# Antibody substitutions on a helical surface of EHMT1

The binder, an antibody Fv, covers a mostly helical patch of histone-lysine N-methyltransferase EHMT1 from Portunus trituberculatus. The patch combines acidic, histidine and nonpolar side chains with a lysine. All structures and binding effects described here are computed, not measured.

Target sequence: MESSHPGNADELTGAMMKEKVTEELIIAVREGDEACMMLALTKDARPEVTVSNNAGKSECLVCIAATEGHDHLLPHLLQAGLSIEGGGTTDRTPLMLAAEKGHTLTVKALLTLGANSLKTDSGGKTVVVVTLVSRGYYR

Starting design: VH: QVQLQQPGAELVKPGASVKLSCKASGYISEGSWIHWVKQRPGHGLEWIGEINAYFGIINYNEKIQKKATLTADKSSSTAFMQLSSLTSEDSAVYYCARYDIGSGIDVWGAGTTVTVSS VL: DILLTQSPAILSVSPGERVSFSCRASQSVNRNLHWYQQRTNGSPRLLIKYASTLESGIPSRFSGSGSGTDFTLSINSVESEDIANYYCQQENSFPLTFGSGTKLEIK

In silico complex, binder last:
């Protein structure tokens, strides 16, 4: 049903390639592979893509990088137009995700890039409560 | 092009303190960190800590925190490390180095050789 | 603290040979592993960042690979100017730590 109209094989082939390179982008971000990420972006991957998390919410690539502790990807993802505050249906910011996972250098990077430390999750908890485990950012 | 300027040598007595300077020339952004690294003769490199002068954030290697105190002066683009209660084990070269997110520790000073001798 | 073990302690090779330096982490550092060169009486010089990214201005004969716990720095054709100590360094968790180093000698 659906789907793309069949009147143009070049458009269908282009859409298939774009989806393939977008999957490569997702994998590169999960793995922290900067070279593969930049290559996928050069090949017109969709940086605004979101991926389901374990709680059934969607998360953007900045959230994935923060969860996996790949702070070196963050400047590139921001330059690609993504928000430091994340995206998707999740109520967790990248800063919260990095802090929850104990990625203290990623917390450092996010704060340096201007992440809002005062945002709360759906339970009313701020990054300060979550980063007690981090220790490097407690005054 | 950023360069970090450090004095070449400091001769100090046991039990004294010394304050080492690291002056940045060129652009240092609000996102930049100055790291300090110790190298004793016959030993490798040991991370002491880092400071961001714009946000006033300092992270120490917990094993040496009571030995070193990091400060910075934004107006002079200078970072400082004070070493206290010096012993012969503090005789080393002390490097300062610059870090930006995603850059690694890419700009290094020439190092200050501290000699603790009576 | 994450221990970085470099082996061997000394590499002795002829000019033009390929050489590889090993760095093993005591726990995963993902790809947050950097390589430095330090010539006698010199400061450390960044060669490879984040396991495999060549730093600007570093000759293309240098390369890096690995992730997790096992990392390799390679020089595909050693030159006399490559005489130095080589250190790996992790940026995965505090405190930041350096490897014990490998000395490259040219015969």
């Amino acid at each position: 049903m659906e789907s793309s109209h069949p009147g143009n094989a070049d458009e269908l082939t282009g859409a298939m390639m774009k989806e393939k390179v977008t999957e490569e982008l997702i994998i590169a971000v999960r793995e922290g592979d900067e070279a593969c990420m930049m290559l996928a972006l050069t090949k017109d991957a969709r940086p605004e893509v979101t991926v389901s998390n374990n709680a059934g919410k969607s998360e953007c690539l900045v959230c994935i990088a923060a969860t996996e502790g790949h702070d070196h990807l963050l400047p590139h993802l921001l330059q690609a137009g993504l928000s430091i505050e994340g995206g998707g249906t999740t109520d967790r910011t990248p800063l919260m995700l990095a802090a929850e996972k104990g990625h203290t250098l990623t917390v450092k990077a996010l704060l340096t890039l201007g992440a809002n430390s005062l945002k709360t999750d759906s339970g009313g908890k701020t990054v300060v409560v979550v980063t007690l485990v981090s220790r490097g950012y407690y005054r | 092009q950023v360069q970090l300027q450090q004095p070449g040598a400091e001769l100090v007595k046991p039990g004294a303190s010394v304050k080492l300077s690291c002056k940045a020339s060129g652009y240092i952004s609000e996102g930049s960190w100055i790291h300090w690294v110790k190298q004793r003769p016959g030993h490798g490199l040991e991370w002491i800590g880092e400071i961001n002068a714009y946000f006033g954030i300092i992270n120490y290697n917990e094993k040496i925190q009571k030995k070193a105190t990091l400060t910075a002066d934004k107006s002079s683009s200078t970072a400082f490390m004070q070493l206290s209660s010096l012993t012969s084990e503090d005789s080393a070269v002390y490097y300062c180095a610059r870090y930006d997110i995603g850059s690694g520790i890419d700009v290094w000073g020439a190092g200050t050789t501290v000699t603790v001798s009576s | 603290d994450i221990l970085l073990t470099q082996s061997p302690a000394i590499l002795s090779v002829s000019p033009g040979e390929r050489v590889s330096f090993s760095c093993r982490a005591s726990q995963s550092v993902n790809r947050n592993l950097h390589w430095y060169q330090q010539r006698t009486n010199g400061s450390p010089r960044l060669l490879i960042k984040y396991a495999s990214t060549l730093e600007s201005g570093i000759p293309s004969r240098f390369s890096g690979s690995g992730s997790g716990t096992d990392f390799t720095l390679s020089i595909n054709s050693v030159e006399s100017e490559d005489i130095a100590n080589y250190y790996c360094q992790q940026e995965n968790s505090f405190p930041l730590t350096f490897g014990s180093g490998t000395k490259l000698e040219i015969k």

The prefixes H: and L: mark the binder's heavy and light chains, each numbered sequentially. Unprefixed residues belong to the target.

In the starting model, H:W33, H:E50 and H:Y99 surround K108, with H:E50 forming a salt bridge. H:I101 rests against P75, A109, T112 and L113. L:F94, L:L96 and L:E91 meet L105, although L:E91 also lies near the like-charged D71. L:N30, L:R31 and L:Y50 touch H70, D33 and H72, respectively.

## Trial 1: H:I57L/H:I58T/L:T53S

Problem: In CDR-H2, H:I57 grazes G136 and Y137, and H:I58 grazes G136. L:T53 in CDR-L2 just reaches E34. What follows from changing all three?

Solution: The variant scores far below the starting design and has no reliable pose. Such faint contacts do not explain the drop, and no single substitution can be blamed.

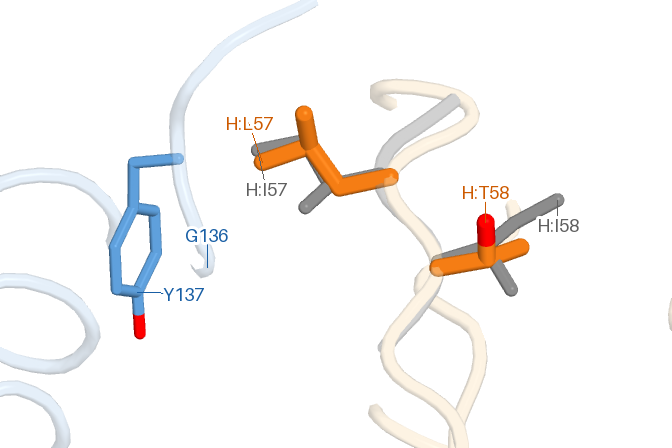
H:I57L/H:I58T is overlaid on the earlier pose near G136 and Y137, with old side chains gray, new ones orange and target residues blue. These views use one predicted model apiece and draw its polar contacts as dashes; the discussion ignores those that don't recur across predictions.

## Trial 2: L:R31K

Problem: L:R31 in CDR-L1 lies against D33. How does lysine compare?

Solution: The substitution is predicted to be neutral, so the starting design remains the running best. Lysine makes no lasting target contact, while L:F94 gains one with L132. The arginine's contact may be worth little, or the two changes may offset each other.

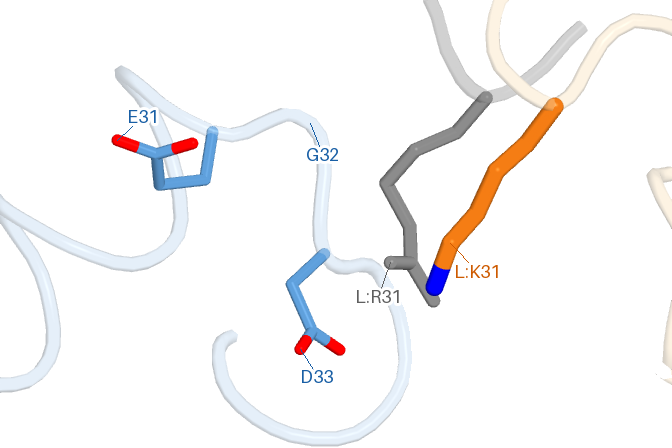
L:R31K is shown with E31, G32 and D33.

## Trial 3: H:I105L

Problem: H:I105 in CDR-H3 has no stable contact with the target. What does leucine do here?

Solution: H:I105L is expected to enhance affinity and joins the running best. Leucine also stays off the target, but L:N30 gains a hydrogen bond to the E68 backbone. The effect is probably indirect, perhaps through loop shape or the fit between the antibody chains.

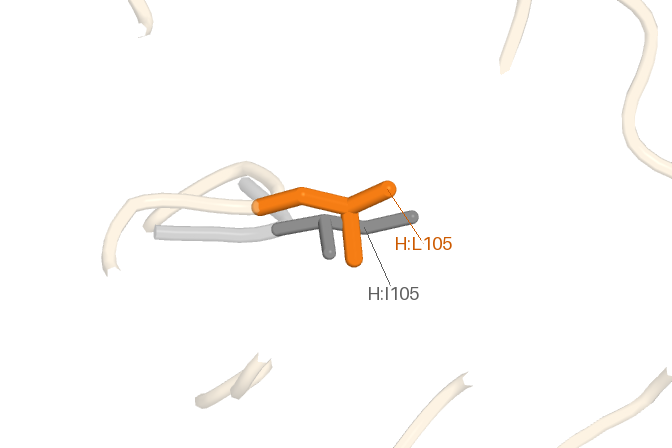
H:I105L is shown with no target residue near enough to draw.

## Trial 4: H:I101F/L:R31Y/L:S93T

Problem: H:I101 in CDR-H3 contacts P75, A109, T112 and L113. L:R31 now lies against G32 and D33 and hydrogen-bonds to the G32 backbone, while L:S93 in CDR-L3 brushes L105. How do two aromatic rings and a threonine fare?

Solution: The combination is computed to be strongly unfavorable, and its placement is uncertain. Phenylalanine may crowd the nonpolar patch, and tyrosine may lose the backbone bond, but their effects are not separated.

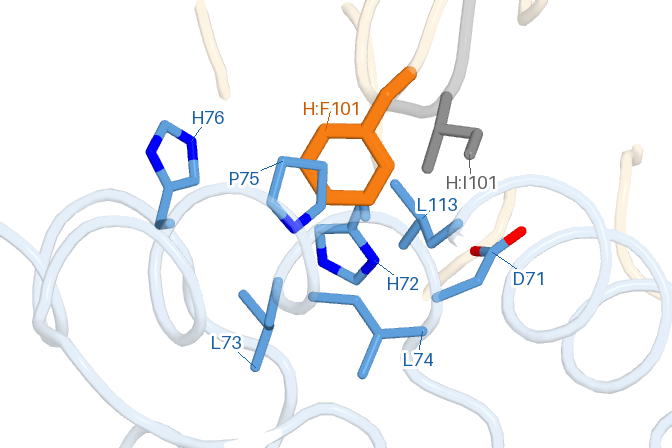
H:I101F is overlaid on the earlier pose near H72, P75 and L113.

## Trial 5: H:I57L/H:I101S/H:G102A

Problem: H:I57 now has no persistent contact, H:I101 covers the patch around A109, and H:G102 skims H72. What happens with leucine, serine and alanine in their places?

Solution: This set scores far below the running best, with no dependable pose. Serine offers little nonpolar surface, and alanine may restrict a loop that needs glycine's flexibility. Any of the three could contribute.

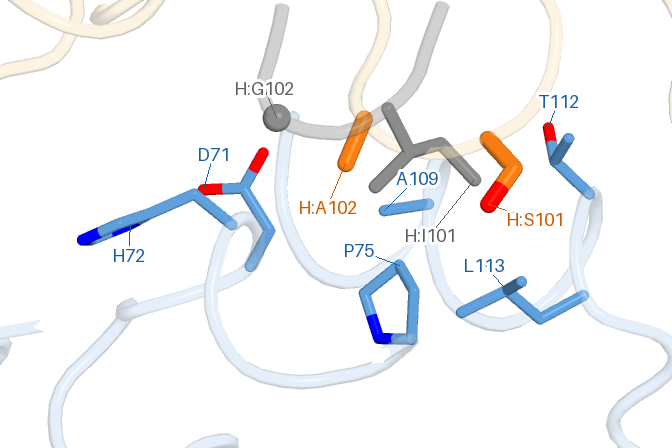
H:I101S/H:G102A is shown with H72, P75, A109, T112 and L113.

## Trial 6: L:Y50V

Problem: L:Y50 in CDR-L2 rests against H72. What is the effect of a small, branched side chain?

Solution: A large loss of affinity is expected, and the model finds no convincing pose. Valine probably cannot reproduce the broad contact between tyrosine and the histidine ring.

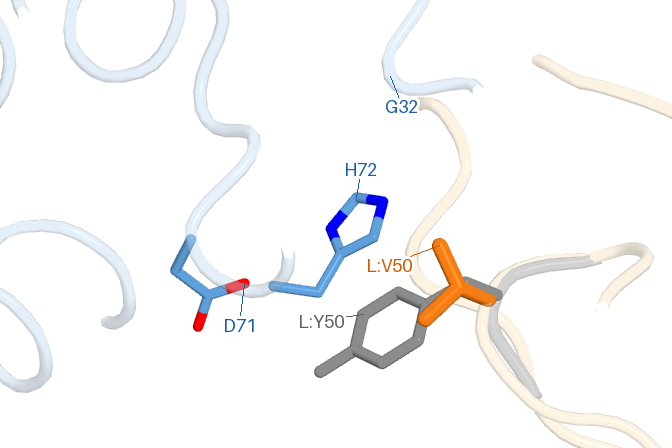
L:Y50V is overlaid on the earlier pose beside G32, D71 and H72.

## Trial 7: L:Y50L

Problem: Leucine reaches farther than valine. How does it perform in place of the tyrosine against H72?

Solution: L:Y50L is predicted to be strongly deleterious, again without a reliable pose. Together, these two trials suggest that greasy bulk is insufficient and that tyrosine's ring, its hydroxyl or both matter.

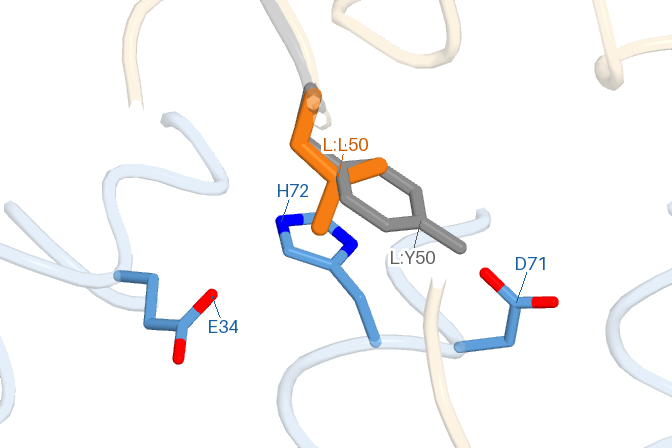
L:Y50L is overlaid on the earlier pose beside E34, D71 and H72.

## Trial 8: H:E50D/H:Y99D/L:N92V

Problem: H:E50 in CDR-H2 forms the salt bridge to K108. H:Y99 in CDR-H3 now only grazes D71 and K108, and L:N92 in CDR-L3 grazes L105. What do two aspartates and a valine bring?

Solution: The variant scores far below the running best. Yet both aspartates form salt bridges with K108, L:V92 and L:F94 hydrogen-bond to T104 through their backbones, and L:Y50 hydrogen-bonds to D71. These gains do not explain the result. Burying extra negative charge near D71 may cost more than the new bonds repay.

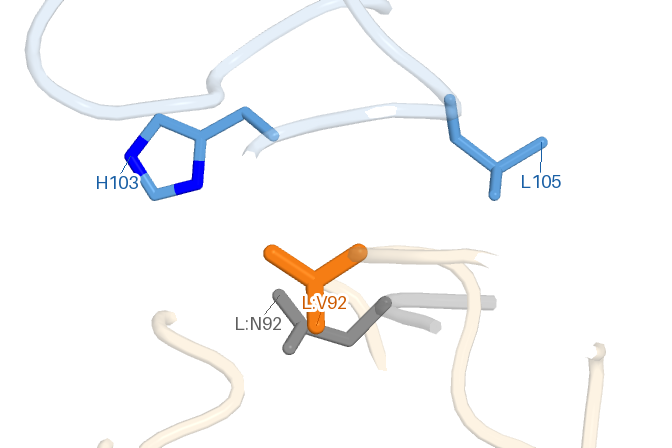
L:N92V is shown with H103 and L105.

## Trial 9: H:H35W

Problem: H:H35 in CDR-H1 lightly touches K108. How does a larger ring fare?

Solution: Tryptophan is computed to be highly unfavorable, leaving the pose unresolved. Its bulk may disturb the residues gathered around K108 or the nearby junction of the antibody chains.

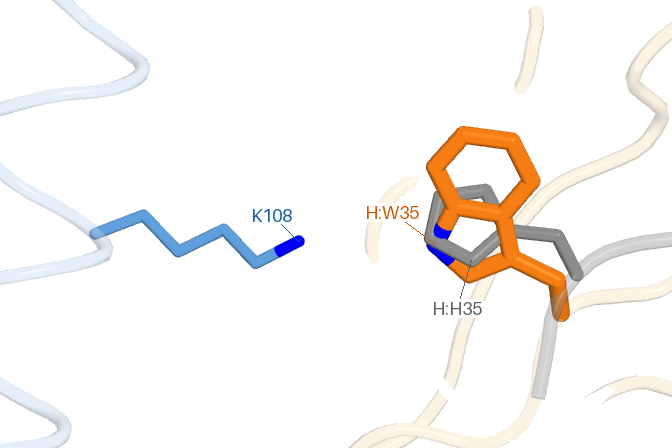
H:H35W is shown with K108.

## Trial 10: H:Y99F/L:R31A/L:N32D

Problem: H:Y99 skims D71 and K108, L:R31 engages G32 and D33, and L:N32 in CDR-L1 brushes G69, D71 and H72. What follows from removing a hydroxyl and making CDR-L1 more negative?

Solution: The trio is expected to reduce affinity sharply, and no trustworthy pose emerges. Repulsion from the acidic D33 and D71 is plausible, though no substitution is tested alone.

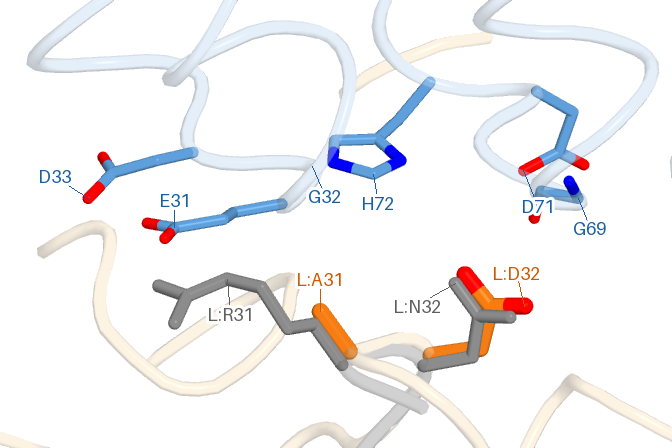
L:R31A/L:N32D is overlaid on the earlier pose near G32, D33, D71 and H72.

## Trial 11: L:L96I

Problem: L:L96 in CDR-L3 now makes only slight contact with L105. What does its isomer do?

Solution: L:L96I scores far below the running best. Isoleucine has no stable target contact, but losing so light a touch hardly explains the drop. Branching closer to the backbone may disrupt packing within the antibody.

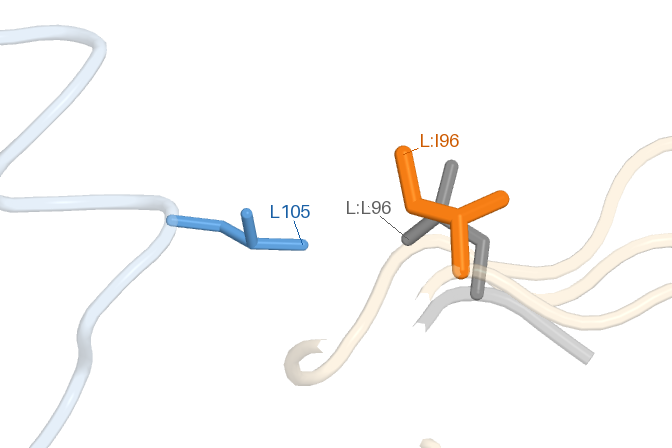
L:L96I is shown with L105.

## Trial 12: H:I101V

Problem: H:I101 sits against P75, A109, T112 and L113. What happens with one carbon fewer?

Solution: Valine is predicted to be beneficial and enters the running best. It keeps all four partners, so the contacts alone do not account for the gain. It may fit the same patch with less strain.

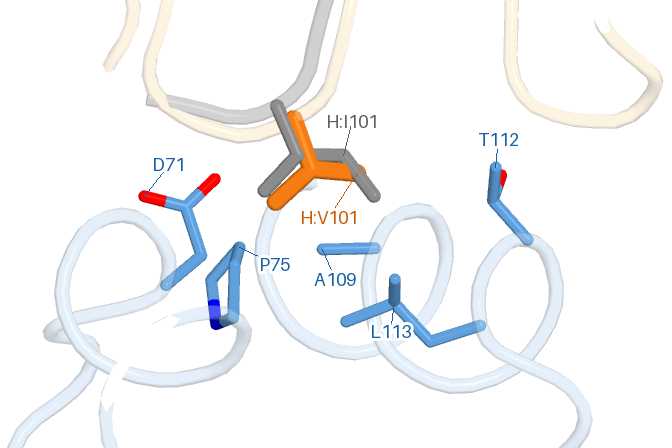
H:I101V is shown with D71, P75, A109, T112 and L113.

## Trial 13: H:N52D/H:I58T/L:F94Y

Problem: H:N52 and H:I58 in CDR-H2 make no lasting target contact, while L:F94 in CDR-L3 lies on T104 and L105. How do three more polar residues compare?

Solution: The variant scores above the running best, and all three substitutions carry forward. Tyrosine keeps both contacts, and the heavy-chain pair stays off the target, leaving the source of the gain unclear. H:I58T also appears in trial 1, so it is tolerated in at least some company.

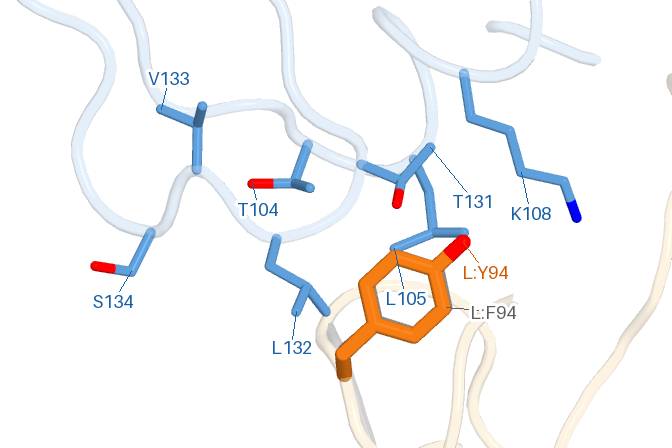
L:F94Y is shown with T104, L105, K108 and L132.

## Trial 14: H:V101L

Problem: H:V101 contacts P75, A109, T112 and L113. What does leucine make of this patch?

Solution: H:V101L is computed to be strongly unfavorable, with no well-defined pose. Since isoleucine is the same size and holds the patch, shape probably matters: valine and isoleucine both branch at the beta carbon, whereas leucine branches farther out.

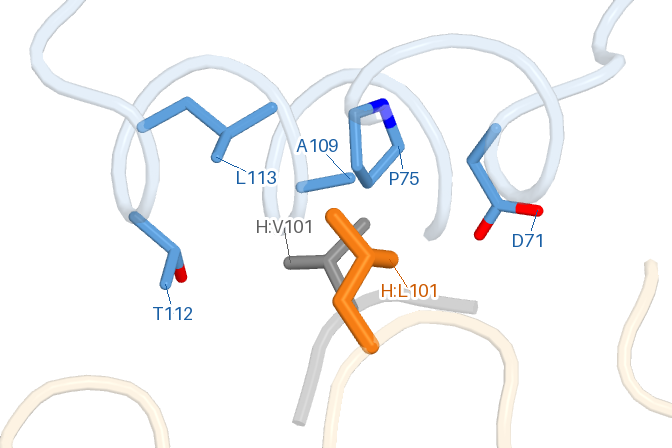
H:V101L is shown with D71, P75, A109, T112 and L113.

## The resulting design

The overall best comes from trial 13 and carries H:N52D/H:I58T/H:I101V/H:I105L/L:F94Y. It scores far above the start, and its interface is predicted with confidence.

Final design: VH: QVQLQQPGAELVKPGASVKLSCKASGYISEGSWIHWVKQRPGHGLEWIGEIDAYFGITNYNEKIQKKATLTADKSSSTAFMQLSSLTSEDSAVYYCARYDVGSGLDVWGAGTTVTVSS VL: DILLTQSPAILSVSPGERVSFSCRASQSVNRNLHWYQQRTNGSPRLLIKYASTLESGIPSRFSGSGSGTDFTLSINSVESEDIANYYCQQENSYPLTFGSGTKLEIK

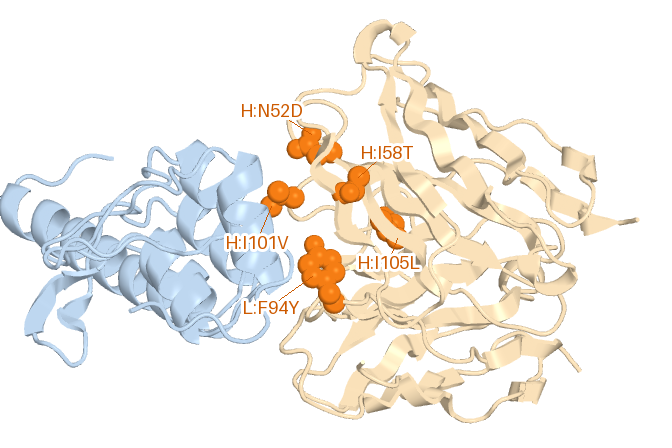
The final complex shows the target in pale blue, the binder in pale orange and the side chains that differ from the start as orange spheres.

## What the predictions favor

The predictions favor a compact, beta-branched side chain at H:101, preferably valine, against P75, A109, T112 and L113. They favor tyrosine at L:50 against H72 and retain an aromatic ring at L:94 on T104 and L105. K108 is held by the H:E50 salt bridge and by H:W33, which also hydrogen-bonds to T112.

Polar side chains secure the edge: L:N30 and L:R31 bond to the backbones of E68 and G32, and L:T53 bonds to E34. Leucine is preferred to isoleucine at both H:105 and L:96, despite little or no target contact.

The models argue against leucine at H:101, valine or leucine at L:50, and tryptophan at H:35. Added negative charge near D71, where L:E91 already sits, also looks risky, though that evidence comes only from combined substitutions.